# Designing a nanobody against an XRE family regulator

The target is an XRE family transcriptional regulator from Bifidobacterium pseudolongum.

Target sequence: MDKTQWLNNATHNASAEGISETAKIPRATVFRRKRDMSFTAEEVIAIARAYHANPLTGLVAFGYLTEQEAGMAAGRERLTLDAAGDETLLEELARRLGHRIN

Starting nanobody, numbered sequentially along the chain: QVQLVESGGGLVQAGGSLRLACIASGRTFSINDMAWFRQAPGKEREFVAAISSSGGSTYYGESVKGRFTISRDNAKNTVYLQMNRLKPEDTAVYFCAASVGYSPDRPNAANYLFWGQGTQVTVSS

Predicted structure:
């Protein structure tokens, strides 16, 4: 997925003004970044978080991470509650923290 | 690094069935959420179905709900899409995709890092 495809998918085709308001990035900055597809790593992360998208895929699309680095980072994030977007992760955590004995 | 190869596409009559397979190679298949997307000529890529890494949760696009079933066999590193009661509007290239880490909006293609080359499905009227 290239930079433009990622941005449009992550933001649901938001305008520069919509991105500025939602991600809290100055309006003039978003217009310039969108024109040149030059969002910084911090801006990519802010956009991803504001739109509930995965920042790792955005960082790869913009060339700030390789696919391998993103995979390694994702492996470390699997056990955090902040990364829990699936009941399976929560069930595994509950099992590991539980005092239940069969 | 994950590589995805789709298979099982072809020509089928309306009302027919087809089963797609996506074989993953790489270290992280068992921890990836997997999805199918499709793209018809001149249209945007559309979410079809997703399945959690354990296989415990499945998700479907509204246009395929009740007709398509996603499943996975982690021992074979394979995800399947069973497509029943096919319609001409199901004609598209079908892509297999794998997430990396947290996937909070499973219908959103921006959450999938690894993509296959696609397999053509054509449904004749």
């Amino acid at each position: 997925m290239d930079k433009t495809q990622w941005l449009n998918n992550a933001t649901h085709n938001a305008s520069a003004e919509g991105i500025s308001e939602t991600a809290k990035i100055p309006r003039a900055t978003v217009f310039r970044r969108k024109r040149d597809m030059s969002f910084t790593a911090e801006e990519v992360i802010a956009i991803a978080r504001a739109y509930h998208a995965n920042p790792l895929t955005g960082l790869v699309a913009f060339g700030y991470l390789t696919e391998q680095e993103a995979g390694m980072a994702a492996g470390r994030e699997r056990l955090t509650l902040d990364a829990a977007g699936d009941e399976t992760l929560l069930e595994e955590l509950a099992r590991r923290l539980g005092h239940r004995i069969n | 690094q994950v590589q995805l190869v789709e298979s099982g596409g072809g020509l089928v009559q309306a009302g027919g069935s087809l089963r797609l397979a996506c074989i993953a190679s790489g270290r992280t298949f068992s921890i990836n959420d997997m999805a199918w997307f499709r793209q018809a000529p001149g249209k945007e890529r559309e979410f079809v179905a997703a399945i959690s890494s354990s296989g415990g949760s499945t998700y479907y696009g509204e246009s395929v709900k009740g007709r398509f079933t996603i499943s996975r066999d982690n021992a074979k590193n394979t995800v399947y899409l069973q497509m029943n009661r096919l319609k001409p509007e199901d004609t598209a290239v079908y892509f297999c995709a794998a997430s990396v880490g947290y996937s909070p909006d499973r219908p959103n293609a921006a959450n999938y890092l690894f993509w296959g080359q696609g397999t053509q499905v054509t449904v004749s009227s």

Nothing here was measured: all structures and effects on binding come from a structure prediction model.

## CDR3 against the target's helices

The first design makes the substitution L113I in CDR3, where leucine rests against the target's V60 and E67. With L113I in place, predicted binding falls, so the starting nanobody remains the working design. The variant has no reliable placement on the target. Isoleucine branches closer to the backbone than leucine and may fit this helical surface less well.

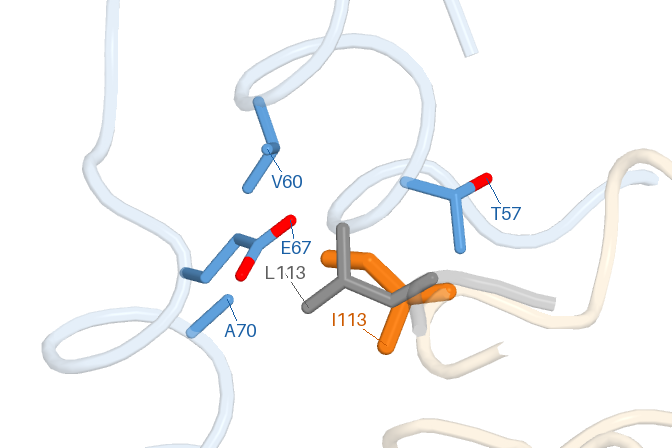
L113I beside target T57, V60, E67 and A70, with the old side chain gray, the new one orange and target residues blue. These views use one predicted model apiece and draw its polar contacts as dashes; only those that persist from model to model count as bonds in the text.

A110L changes an alanine that lies against target N9 and A10 and hydrogen-bonds through its backbone to target T57. Computed affinity decreases relative to the working design. The binding arrangement becomes uncertain, but a backbone held this close to the target probably leaves little room for leucine.

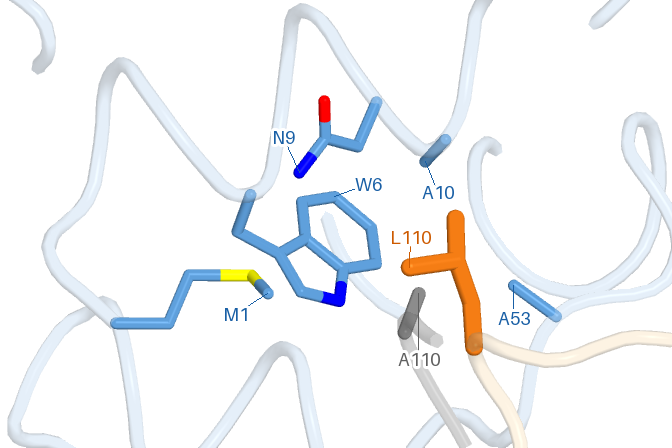
A110L with target W6, N9, A10 and A53.

S57K/Y102L/A110F/L113H changes both of those positions, along with binder Y102, whose backbone bonds to target N54, and CDR2's S57, which has no stable contact. This variant is predicted to bind less avidly than the working design. No dependable complex emerges. Crowding at 110 is plausible, though any of the substitutions could contribute.

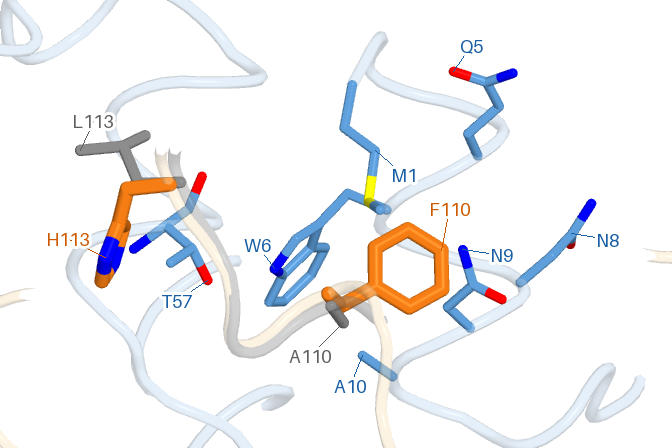
A110F and L113H overlaid on the earlier pose, near target W6, N9, A10 and T57.

D33H/Y59K/A110W/L113N again replaces the alanine by target N9 and A10 and the leucine by target V60 and E67. Binder D33 and Y59 make no consistent contact. Applied to the working design, the set is computed to disfavor binding. Its placement is unresolved; tryptophan's bulk and the loss of a hydrophobic leucine are both suspects.

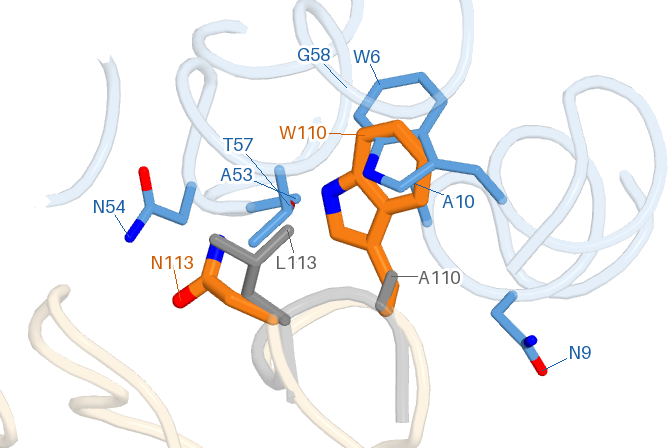
A110W and L113N overlaid on the earlier pose, near target N9, A10, N54 and T57.

## The target's N54 loop and its surroundings

In F29V/S52G/P104H/P107R, binder P104 only grazes target H52 and A53, and the other replaced residues have no regular partner. With these substitutions in place, predicted binding rises, and this becomes the working design.

The nanobody shifts, and its H104 settles against target A53 and N54. Binder Y102 gains target E77, binder L113 trades target E67 for A70, and binder V100 loses target L56. Histidine is the only new residue in steady contact, so its flat ring is a plausible contributor, but its effect cannot be separated from the rest.

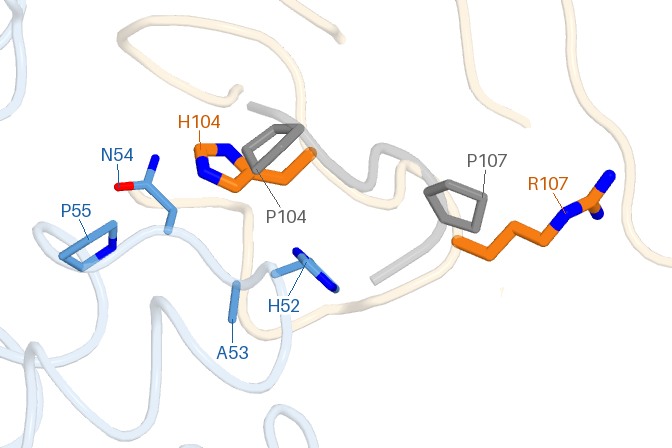
P104H and P107R with target H52, A53, N54 and P55.

Y102V shortens the side chain now leaning on target E77. Modelled affinity increases over the working design, and the substitution is carried forward. Valine still meets E77, binder V29 and F114 pick up target G71 and E67 respectively, and binder L113 leaves target A70. The smaller residue may let neighboring loops seat better.

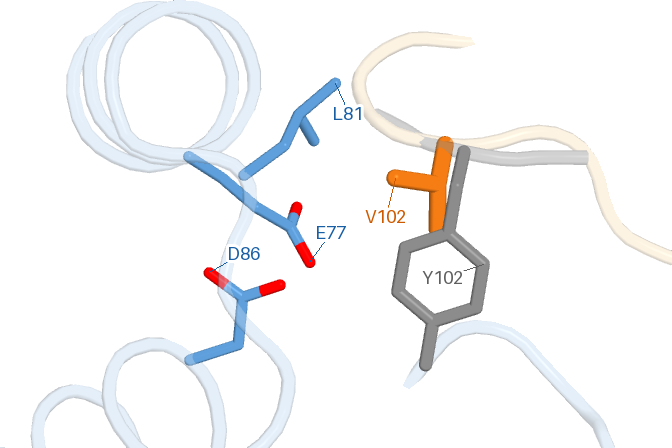
Y102V with target E77, L81 and D86.

V29F/N32I/N111S/L113I spans two loops. In CDR1, V29 touches target G71 and N32 brushes target R78. In CDR3, N111 hydrogen-bonds to the backbone of target N54, while L113 covers target T57 and V60. The variant is expected to bind far less avidly than the working design. It finds no trustworthy placement. Serine may be too short for asparagine's hydrogen bond, and L113I was already unfavorable alone.

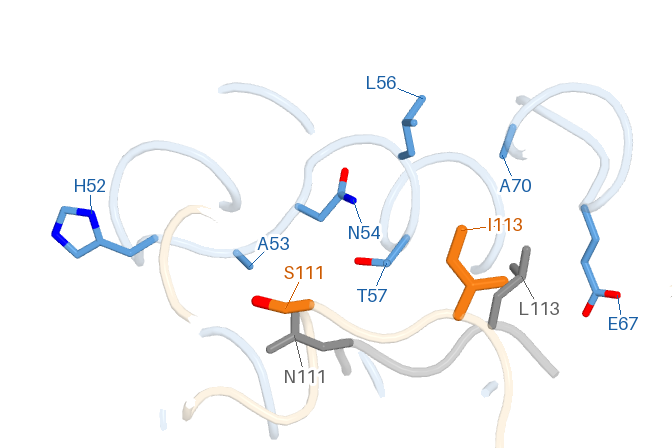
L113I and N111S with target A53, N54, T57 and E67.

H104N replaces the ring lying on target A53 and N54 with a small amide. Applied to the working design, it strongly disfavors predicted binding. The nanobody moves, and the asparagine merely skims target H52. This suggests that histidine's ring surface matters more here than its polarity.

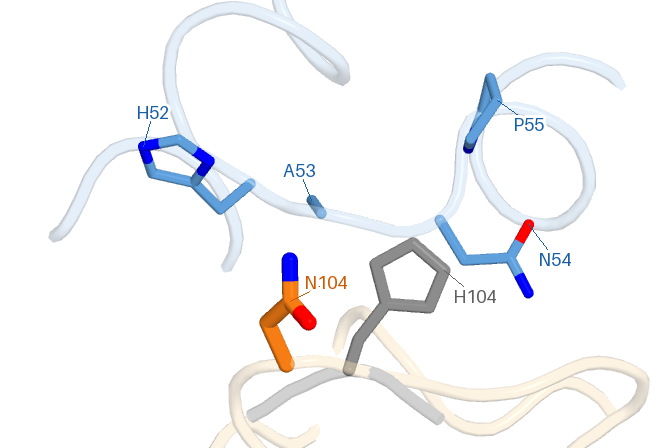
H104N beside the target's H52 to P55 segment.

G101S adds a side chain to a CDR3 glycine in marginal contact with target A74, E77 and R78. With G101S in place, computed binding falls sharply. Serine hydrogen-bonds to target N54, but binder V100 loses its backbone bond to that residue, and binder H104 comes off target A53 and N54. The new bond apparently comes at the expense of a better arrangement that glycine permits.

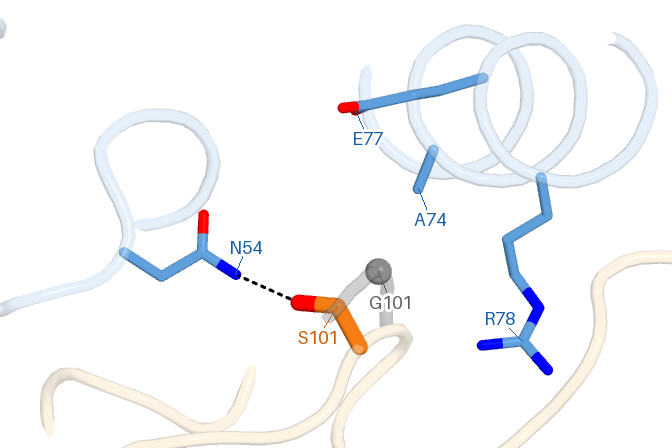
G101S with target N54, A74, E77 and R78.

V29L lengthens the CDR1 residue that touches target G71. Predicted affinity increases, making this the working design. Leucine has no steady target contact, and its neighbor S30 takes over at target G71. The benefit may come indirectly from the shape of CDR1, though the contacts alone do not explain it.

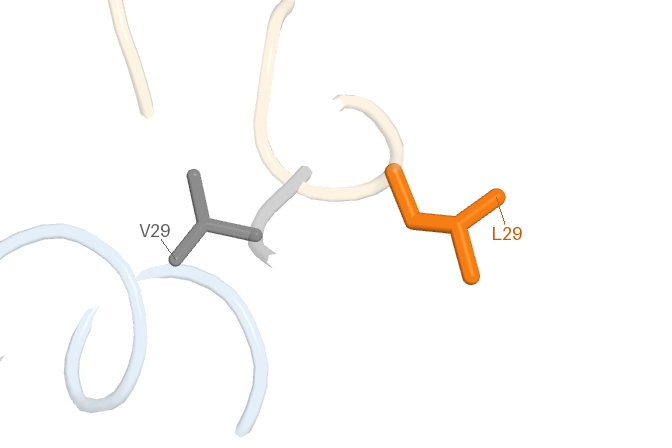
V29L with the old binder overlaid on the new pose and no target residue near enough to draw.

H104E puts a negative charge where histidine covers target A53 and N54. The variant is predicted to bind much less avidly than the working design. Glutamate touches and hydrogen-bonds to target H52 but gives up A53 and N54. A polar bond to H52 seems a poor substitute for lying across the loop.

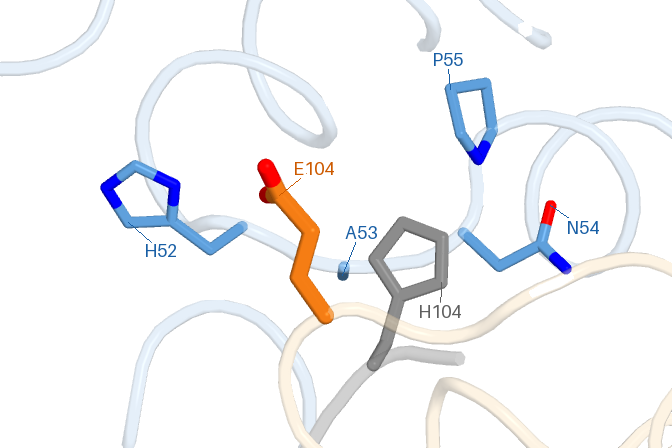
H104E with target H52, A53, N54 and P55.

H104F exchanges that same histidine, on target A53 and N54, for a nonpolar ring. Applied to the working design, it favors modelled binding and is kept. Phenylalanine holds on to both target residues and extends to H52. Taken with proline, asparagine and glutamate, this points to a preference for a flat aromatic face, with no need for histidine's nitrogens.

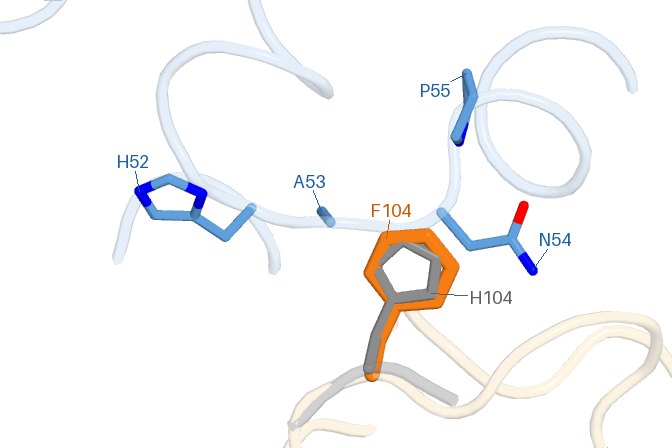
H104F with target H52, A53, N54 and P55.

## The flanks of CDR3

L113I returns in the current background, where leucine sits on target T57 and V60. With it in place, predicted binding falls steeply. Isoleucine keeps target V60 but contacts E67 instead of T57. Both solo tests of this isomer lose ground, so shape probably matters beyond hydrophobicity.

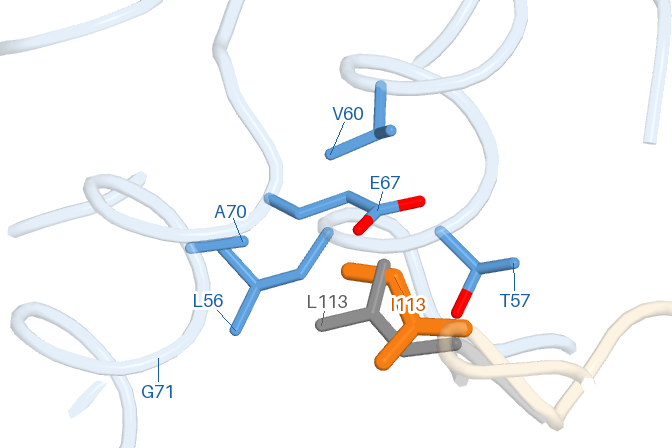
L113I among target L56, T57, V60, E67 and A70.

V100D alters a valine that touches target A74 and bonds through its backbone to target N54. Computed affinity decreases against the working design. Aspartate still meets A74 but bonds to N54 through its side chain instead. Binder R27 gains contact and a hydrogen bond with target G71's backbone, and binder L113 reaches target A70. These additions may not repay the lost backbone bond and the cost of placing a charge beside alanine.

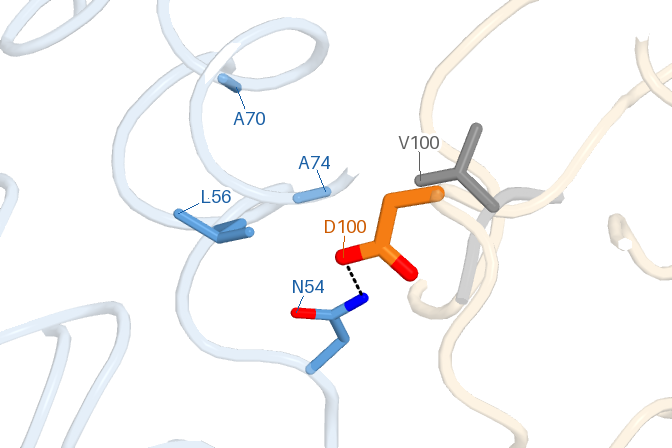
V100D with target N54, L56, A70 and A74.

Y112K replaces a CDR3 tyrosine in only glancing contact with target T57. The variant is expected to bind far less avidly than the working design. Its position on the target is uncertain, and so faint a contact does not explain the drop. The tyrosine may brace CDR3 from within the nanobody.

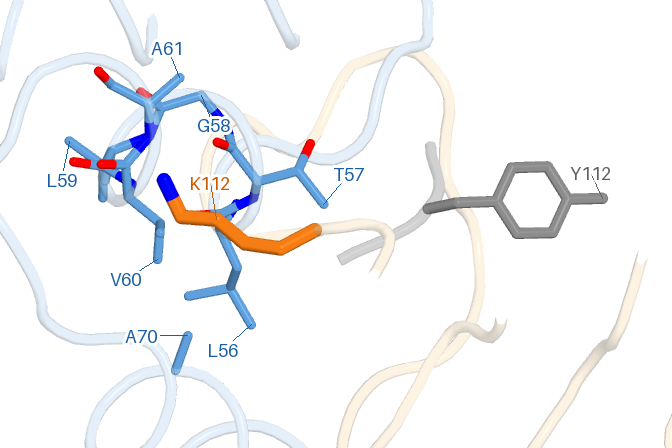
Y112K overlaid on the earlier pose, near target L56, T57, V60 and A61.

S30T/F104M/N111R/F114M changes binder S30 at target G71, F104 across target H52 to N54, N111 at the backbone of target N54, and F114 at target E67. Applied to the working design, the set heavily disfavors predicted binding. No convincing complex results. Losing the ring at 104 and the compact amide at 111 are reasonable explanations, but neither is isolated.

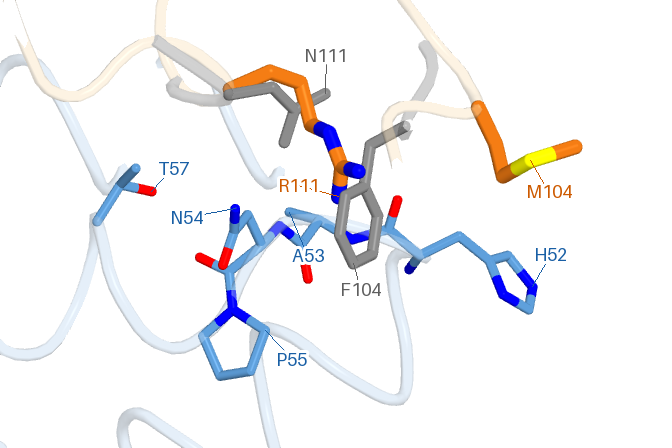
F104M and N111R overlaid on the earlier pose, near target H52, A53, N54 and T57.

N108L removes an amide that hydrogen-bonds to the backbone of target N9. With N108L in place, modelled binding falls. Leucine rests on N9, the backbones of binder A109 and A110 form bonds to that residue, and binder L113 gains target A70. Asparagine's own bond probably secures this stretch better than the rearranged contacts do.

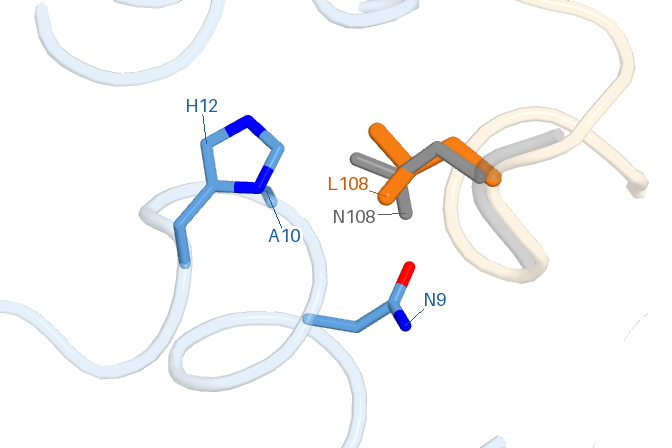
N108L with target N9, A10 and H12.

V100Y puts a large ring in place of the valine that meets target A74 and bonds to target N54. Predicted affinity decreases greatly relative to the working design. Tyrosine lies against target G71 and A74, and binder A110 and L113 gain target W6 and A70 respectively, but the backbone bond to N54 disappears. As with aspartate, extra contacts do not appear to make up for it.

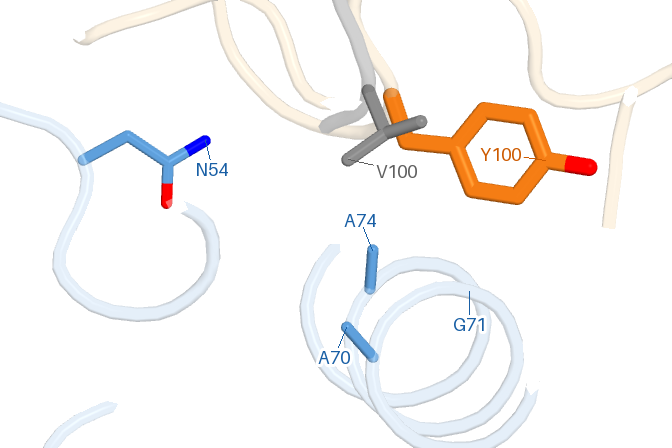
V100Y with target N54, A70, G71 and A74.

## The whole interface

The best design carries F29L/S52G/Y102V/P104F/P107R. It is predicted to bind far better than the starting nanobody, and its interface is modelled with confidence.

Final sequence: QVQLVESGGGLVQAGGSLRLACIASGRTLSINDMAWFRQAPGKEREFVAAIGSSGGSTYYGESVKGRFTISRDNAKNTVYLQMNRLKPEDTAVYFCAASVGVSFDRRNAANYLFWGQGTQVTVSS

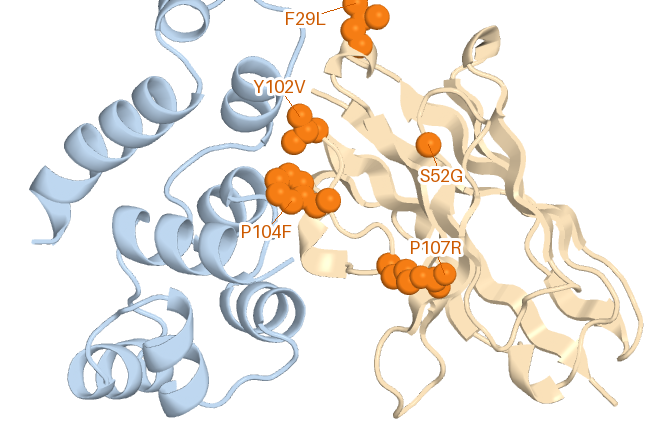
The final complex, with the target pale blue, the binder pale orange and side chains that differ from the start as orange spheres.

The predictions favor a CDR3 built around the target's H52 to N54 loop. That means an aromatic ring at binder position 104, with phenylalanine the best tried, and a compact valine at 100 whose backbone bonds to target N54. Glycine at 101 appears to allow both. Binder N111 bonds to the same loop's backbone, although it was only changed in combinations.

Against the helices, the predictions favor asparagine at binder position 108 for target N9's backbone, a small alanine at 110 by target N9 and A10, and leucine at 113 on target T57 and V60. Binder Q1, S30, F114 and W115 complete the interface at target Q68, G71, E67 and M1, respectively. Leucine at 29, valine at 102 and tyrosine at 112 are also preferred in the binder, possibly for shaping its loops.

They argue against bulk at 110, isoleucine at 113, nonaromatic polar residues at 104, and any substitution that buys new contacts by giving up the backbone bond from binder position 100 to target N54.